# Nanobody variants against a bacterial dodecin domain-containing protein

Target, a bacterial dodecin domain-containing protein: MAGTVARITHISARSDSSFEDAVKVGVERASATLRNVTGAWVKEQKVELSDGAIVSWQVVLEVTFVLD

Starting nanobody, numbered sequentially: QVQLQESGGGLVQPGGSLRLSCAASGFTFSDYAMYWVRQAPEKGLEWVSTISDNGRFTYYKDSVKGRFTVSRDNAKNTLYLQMNSLKPEDAAQYYCAKDGHSGGFDIIGVEGIGYRGQGTQVTVSS

In silico complex, binder last:
């Protein structure tokens, strides 16, 4: 186990319910494909409207993970 | 059974335009984010653009922003890339690629792409 390298990637995720759920979706995607995810920074939050009502919540996460 | 077939490449002059298409089959196209990537001779695979499953969120490599537009028609299972103001550095084999997950996607998904087409060649010359 020589040295550890931390890397950053950007995950886009959305939810029909809330920003909290959108973040959970994004973290789940990152965890499914990356090892040692230690945190995420919310880079963007956006909503989509239809007839004045919010119908979608979208986030972009900056996710830090560790390479072996 | 996932199949992706790119088309629409060709030879254009600098400043010209091309519209690439990618016909998809063997999966539920509307459930997945899609990518455009490209490869020039003696270079690695380069990310160009990403579009969300519903087509409402698009992302571009900085060098193509304002010149390229990614879109999709989920009713026709087709991904598009409109390329305007083409430059010599845009010359490459262009591939469409399918994200492996629904629900969320890596905006820059170059490494580990398991499903991509055979590509279509874009050549830019005076």
């Amino acid at each position: 186990m020589a040295g550890t390298v931390a890397r950053i990637t950007h995950i886009s995720a959305r939810s029909d319910s809330s920003f909290e759920d959108a973040v959970k979706v994004g973290v789940e995607r990152a965890s499914a494909t990356l090892r040692n995810v230690t945190g995420a920074w919310v880079k963007e939050q956006k909503v989509e409207l239809s007839d004045g009502a919010i119908v979608s919540w979208q986030v972009v996460l900056e996710v830090t993970f560790v390479l072996d | 059974q996932v199949q992706l077939q790119e088309s629409g490449g060709g030879l254009v002059q600098p400043g010209g335009s091309l519209r690439l298409s990618c016909a998809a089959s063997g999966f539920t196209f509307s459930d997945y984010a899609m990518y455009w990537v490209r490869q020039a001779p003696e270079k690695g695979l380069e990310w160009v653009s990403t579009i969300s499953d519903n087509g409402r969120f698009t992302y571009y490599k900085d060098s193509v922003k304002g010149r390229f537009t990614v879109s999709r028609d989920n009713a026709k299972n087709t991904l598009y890339l409109q390329m305007n103001s083409l430059k010599p550095e845009d010359a490459a084999q262009y591939y469409c690629a399918k994200d492996g997950h629904s629900g969320g996607f890596d905006i820059i998904g170059v490494e580990g792409i398991g499903y991509r087409g055979q590509g279509t060649q874009v050549t830019v010359s005076s």

All structures and binding effects described here are computed predictions, not laboratory measurements.

## CDR3 beside the target's strand and helix

Trial 1 applies G104Q/F105Q to the starting design, and predicted affinity falls. Originally, the backbone of binder Gly104 hydrogen-bonds to target Arg29, while Phe105 pairs its backbone with target Ser12 and rests against it. The variant cannot be placed reliably, and the two mutations' effects cannot be separated. The starting design remains the incumbent.

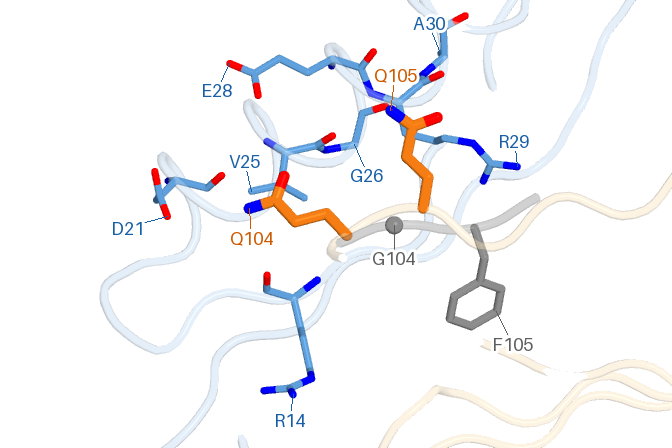
G104Q/F105Q overlaid on the earlier pose near target Val25 and Arg29, with old side chains gray, new ones orange and target residues blue. Each close-up shows one of several predicted models, with close polar atoms joined by dashes; the text goes by what most predictions agree on, which may be fewer bonds.

In trial 2, F105V/D106I is predicted to bind better and becomes the incumbent. Binder Val105 settles against target Ala13, Val25 and Arg29. Ile106 takes over the backbone pairing with target Ser12, whereas Asp106 contacted target Thr9 and Ile11. Binder Ile107 exchanges its backbone bond to target His10 for packing against Ile11 and Arg29. The loop appears to shift register and bury more nonpolar surface, though neither mutation can be credited alone.

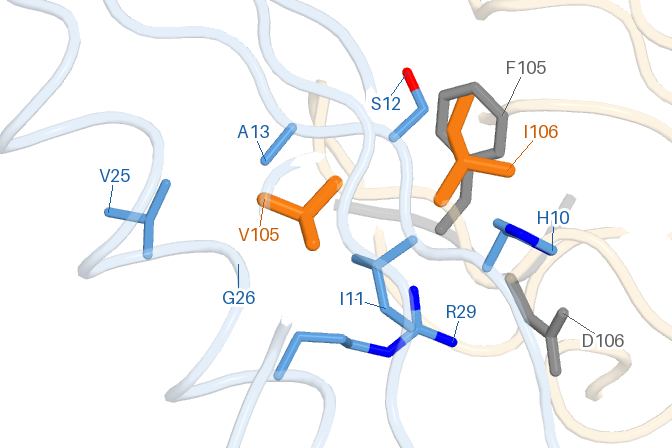
F105V/D106I with target Ser12, Ala13, Val25 and Arg29.

## Contacts with charged target residues

R56Y, in trial 3, has a negative predicted effect. Binder Arg56 forms a salt bridge with target Glu48, whereas tyrosine finds no lasting partner, and neighboring binder Phe57 also loses touch with Glu48. The positive charge probably helps hold CDR2 in place.

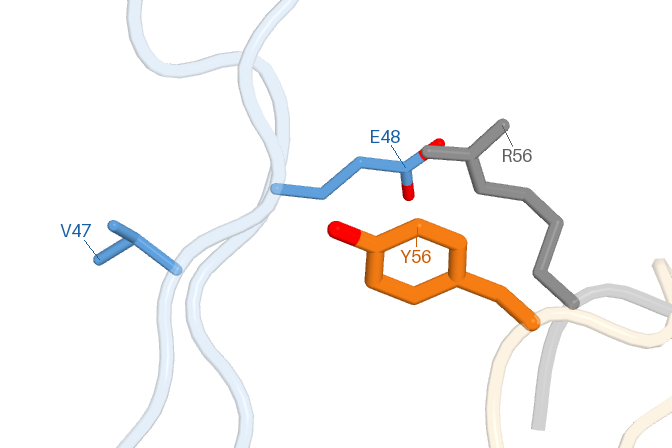
R56Y with target Val47 and Glu48.

Trial 4 introduces D99T, and predicted affinity falls. Neutral threonine cannot replace the salt bridge from binder Asp99 to target Arg29. Binder Val105, Ile107 and Gly112 each lose an interaction with that arginine too, suggesting that the aspartate positions it for the rest of the loop.

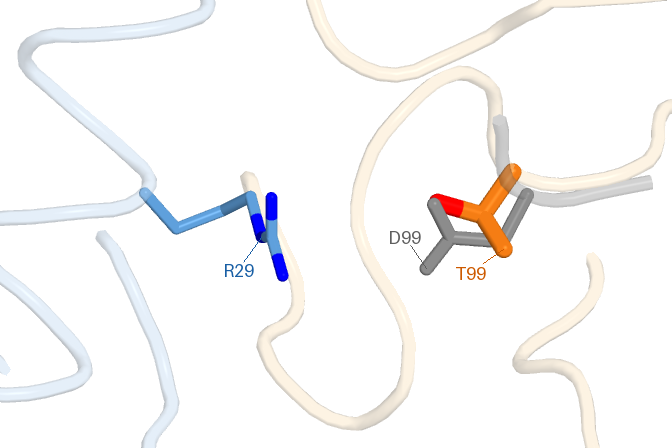
D99T with target Arg29.

With F57H/G104D in trial 5, predicted affinity is essentially unchanged, so the incumbent stays. Binder Phe57 lies against target Glu48 and Gln58, and His57 hydrogen-bonds to both. Binder Gly104 only grazes the target, while Asp104 makes a salt bridge and a backbone bond with target Arg14. The cost of stripping water from these polar groups may offset the new bonds.

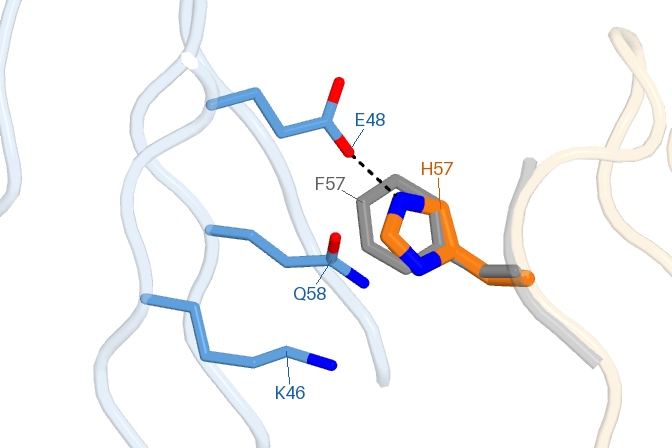
F57H with target Lys46, Glu48 and Gln58.

## The center of CDR3

Trial 6 tests V105Y, and predicted affinity falls sharply. The model finds no dependable binding arrangement. The space that binder Val105 occupies among target Ala13, Val25 and Arg29 is probably too tight for a ring; the starting design's Phe105 sat differently, against target Ser12.

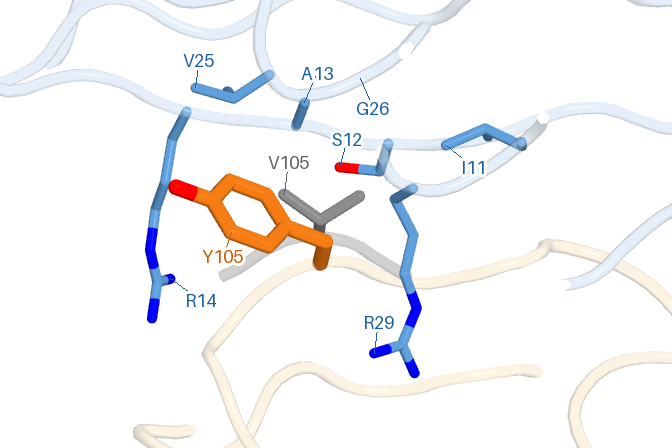
V105Y with target Ala13, Val25, Gly26 and Arg29.

The I107Q variant of trial 7 is predicted to bind far worse. Binder Ile107 nestles against target Ile11, Arg29 and Thr33, while the glutamine variant has no well-defined placement. A polar amide seems poorly suited to the largely nonpolar surface these side chains present.

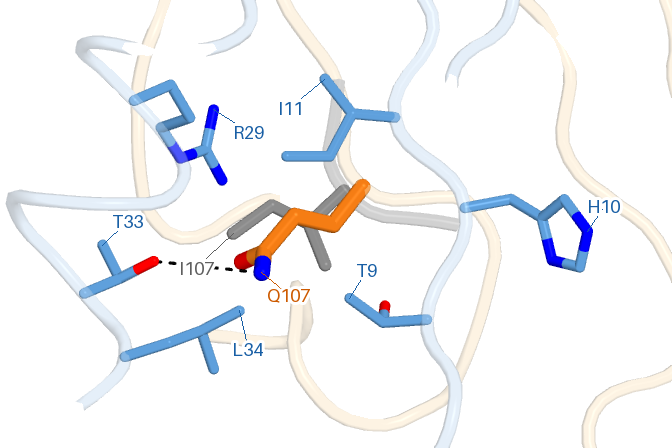
I107Q with target Ile11, Arg29, Thr33 and Leu34.

Trial 8 makes the mutation I106M; predicted affinity rises, and this variant becomes the incumbent. Binder Met106 keeps the backbone pairing with target Ser12 and now also packs against it. Binder Tyr59, Ile107 and Ile108 gain contact with target Val60, Leu34 and Ser12, respectively. The flexible, unbranched methionine may let the surfaces sit closer together.

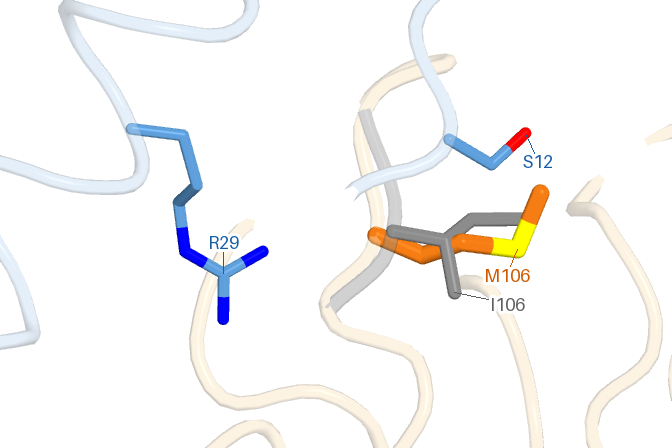
I106M with target Ser12 and Arg29.

For V105M/M106D, in trial 9, the predicted effect is strongly negative. No reliable complex emerges. Methionine may crowd the site that binder Val105 fills, and aspartate puts a charge where Met106 lay against target Ser12. Either or both could be responsible.

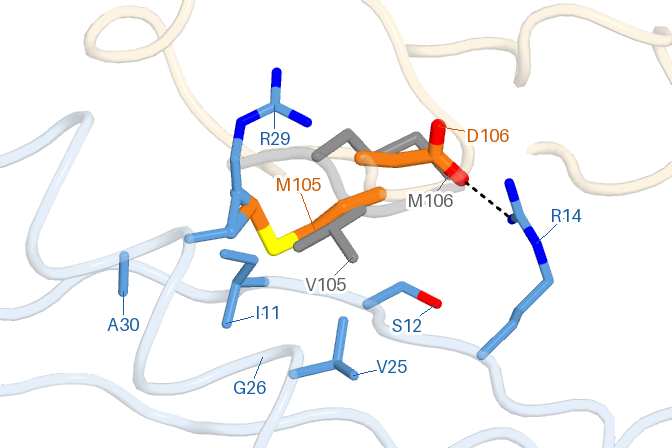
V105M/M106D with target Ser12, Val25 and Arg29.

In trial 10, V105I is predicted to bind worse. Binder Ile105 still touches target Ala13, Val25 and Arg29, but its backbone bond to Arg29 disappears, as do those from binder Gly104 to target Arg14 and binder Gly112 to Arg29. One extra carbon appears enough to nudge the loop out of position.

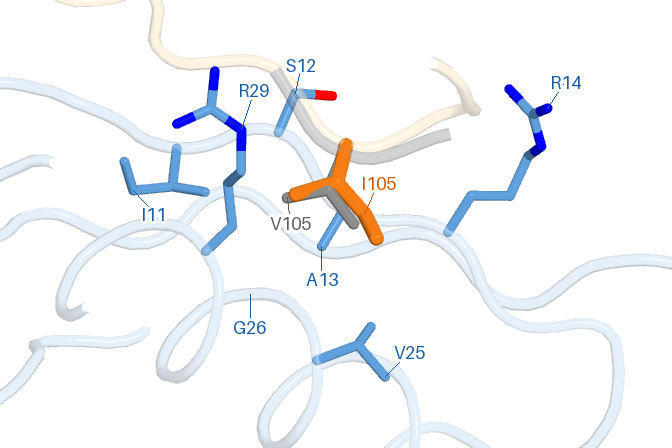
V105I with target Ala13, Arg14, Val25 and Arg29.

## Along the target strand, from Thr9 to Arg14

Trial 11 introduces I108D, and predicted affinity falls steeply. Binder Ile108 bonds through its backbone to target Thr9 and His10 and covers His10 and Ser12. Aspartate still hydrogen-bonds to Thr9 and His10, but gives up the backbone-to-backbone pairing and the Ser12 contact. Binder Gly104 and Val105 also lose contacts with target Arg14 and Ala13, respectively, so the charge seems to disturb the fit along the whole strand.

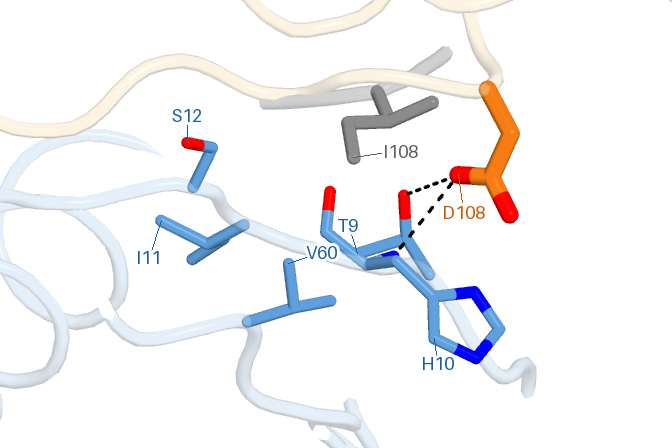
I108D with target Thr9, His10 and Ser12.

D53S/E111Y, in trial 12, has a large negative predicted effect. Serine makes no stable contact in place of the salt bridge between binder Asp53 and target Arg14, and binder Gly104 loses its backbone bond to that arginine. Binder Glu111 rests on target Leu34 and Phe65, whereas Tyr111 lies on Phe65 and Leu67. The lost charge pair is a plausible cause, but neither mutation is tested alone.

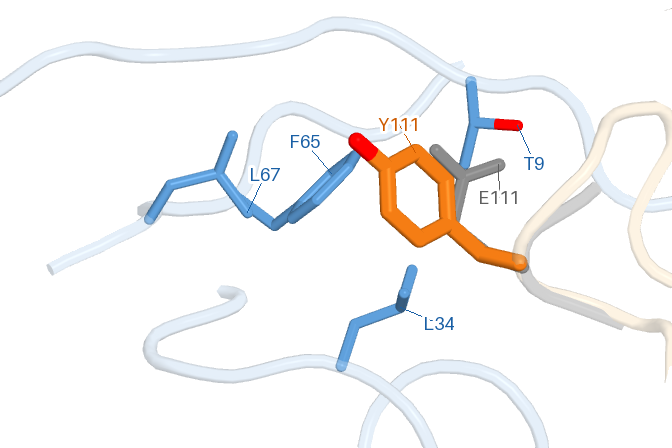
E111Y with target Leu34, Phe65 and Leu67.

Trial 13 tests G104V/V105L, which is predicted to bind far worse. In the incumbent, Gly104 pairs with the backbone of target Arg14 and Val105 fits between strand and helix; the variant's position is uncertain. Both mutations add bulk, and replacing glycine also restricts the backbone, so their contributions are unresolved.

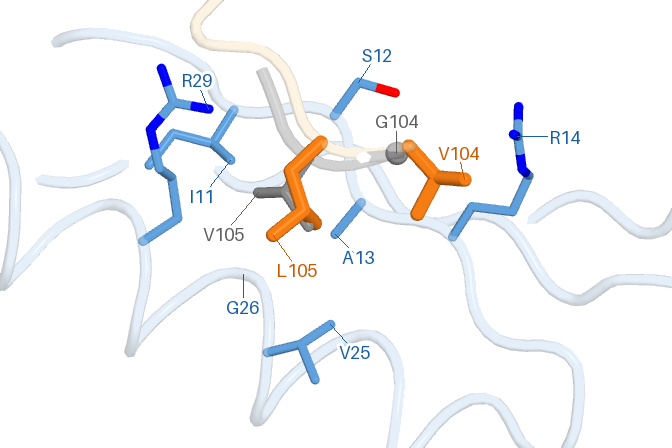
G104V/V105L with target Ala13, Arg14, Val25 and Arg29.

## Side chains across the strand and helix

With I107D in trial 14, predicted affinity falls sharply. Binder Asp107 forms a salt bridge with target Arg29, but gives up the isoleucine's packing against target Ile11, Arg29, Thr33 and Leu34. Binder His101 also loses its hold on Arg29. A new charge pair apparently cannot compensate for uncovering this hydrophobic patch.

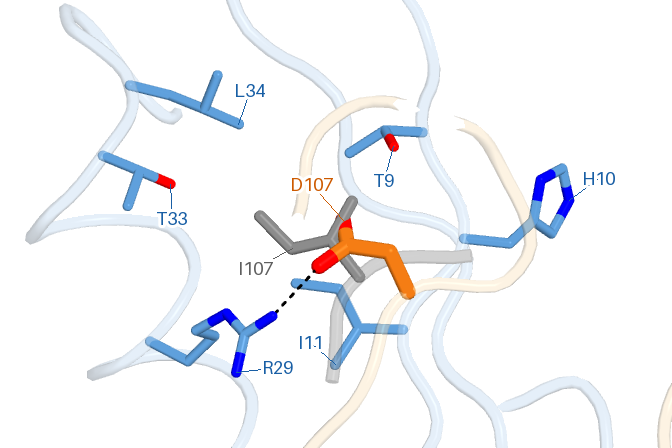
I107D with target Ile11, Arg29, Thr33 and Leu34.

Trial 15 makes the mutation I108T, and the predicted effect is negative. Binder Thr108 preserves the backbone bonds to target Thr9 and His10, but no longer packs against His10 and Ser12. Binder Tyr59 also loses its hydrogen bond to target Gln58. Threonine is branched like isoleucine, so its polarity is a likely drawback.

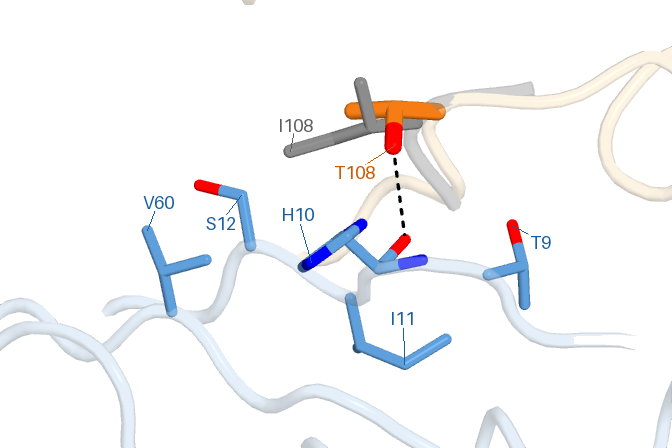
I108T with target Thr9, His10 and Ser12.

In trial 16, I107R is predicted to bind much worse. The variant yields no trustworthy complex. A long, positive side chain probably fits poorly where binder Ile107 meets target Ile11 and Leu34, and target Arg29 may repel it.

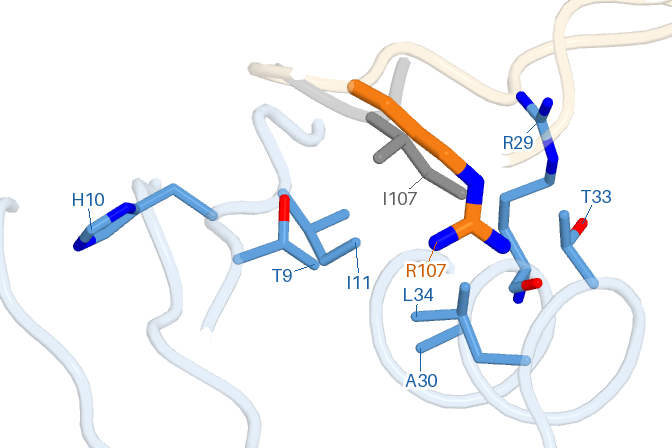
I107R overlaid on the earlier pose near target Ile11, Arg29 and Leu34.

Trial 17 tests V105L alone, and predicted affinity falls steeply. The valine's contacts with target Ala13, Val25 and Arg29 give way to an uncertain placement. Leucine, presumably through its bulk, is therefore enough for a loss like that in trial 13, even with binder Gly104 intact.

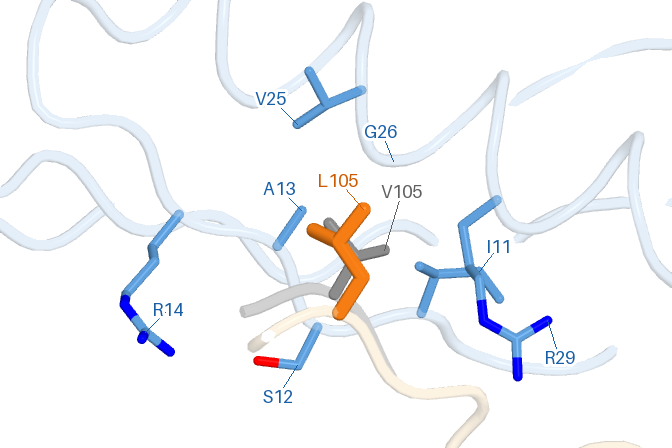
V105L with target Ala13, Val25 and Arg29.

I108V, in trial 18, has a roughly neutral predicted effect, and the incumbent keeps Ile108. Valine retains the backbone bonds to target Thr9 and His10 and the packing against His10, losing only the Ser12 contact. Since the similarly sized threonine fares worse, nonpolar character seems to matter more here than length.

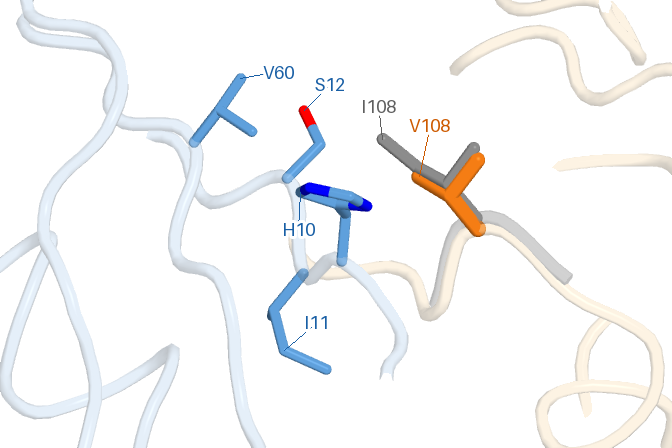
I108V with target His10, Ser12 and Val60.

Trial 19 introduces V105A; predicted affinity rises, and the mutation is kept. Binder Ala105 still reaches target Ala13, Val25 and Arg29, although it lacks the valine's backbone bond to Arg29. No new contact explains the gain. Relief of crowding is a reasonable inference, consistent with the results for isoleucine, leucine and tyrosine.

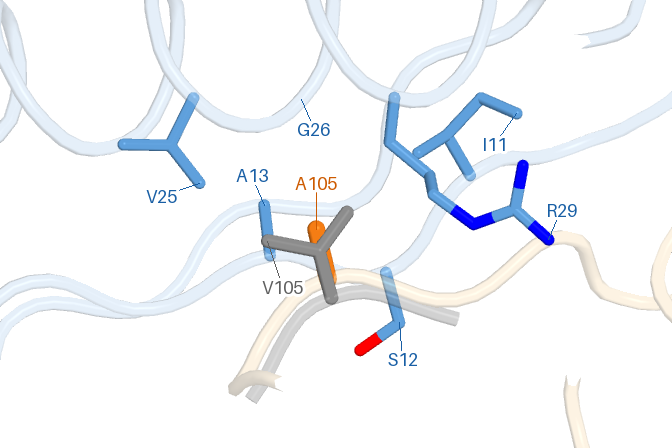
V105A with target Ala13, Val25, Gly26 and Arg29.

## The whole interface

The best design overall carries F105A/D106M relative to the start and has a confidently modelled interface. It is predicted to bind far better than the starting nanobody.

Final sequence: QVQLQESGGGLVQPGGSLRLSCAASGFTFSDYAMYWVRQAPEKGLEWVSTISDNGRFTYYKDSVKGRFTVSRDNAKNTLYLQMNSLKPEDAAQYYCAKDGHSGGAMIIGVEGIGYRGQGTQVTVSS

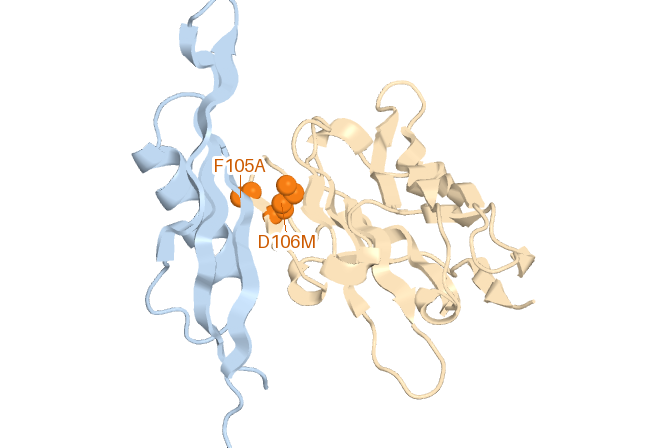
The final complex, with the target pale blue, the binder pale orange and the F105A/D106M side chains as orange spheres.

The predictions favor a CDR3 that runs along the target strand, with the backbones of binder Gly104, Met106 and Ile108 paired to target Arg14, Ser12 and His10. Binder position 105 does best with a very small side chain between strand and helix: alanine ranks above valine, and larger replacements rank below it. Methionine is preferred to isoleucine at 106. Position 107 favors isoleucine over every polar alternative tried, and 108 accepts isoleucine or valine.

Around this core, the predictions favor keeping binder Arg56 opposite target Glu48 and binder Asp99 opposite target Arg29. Binder Asp53 opposite target Arg14 probably belongs with them, though that evidence comes from a double mutation. Binder Tyr59 and His101 also contact the target but are not varied. The changes to avoid are added bulk at 105, polar or charged side chains at 107 and 108, and removal of the existing salt bridges. New polar bonds do not raise predicted affinity in these trials when they come at the expense of nonpolar packing.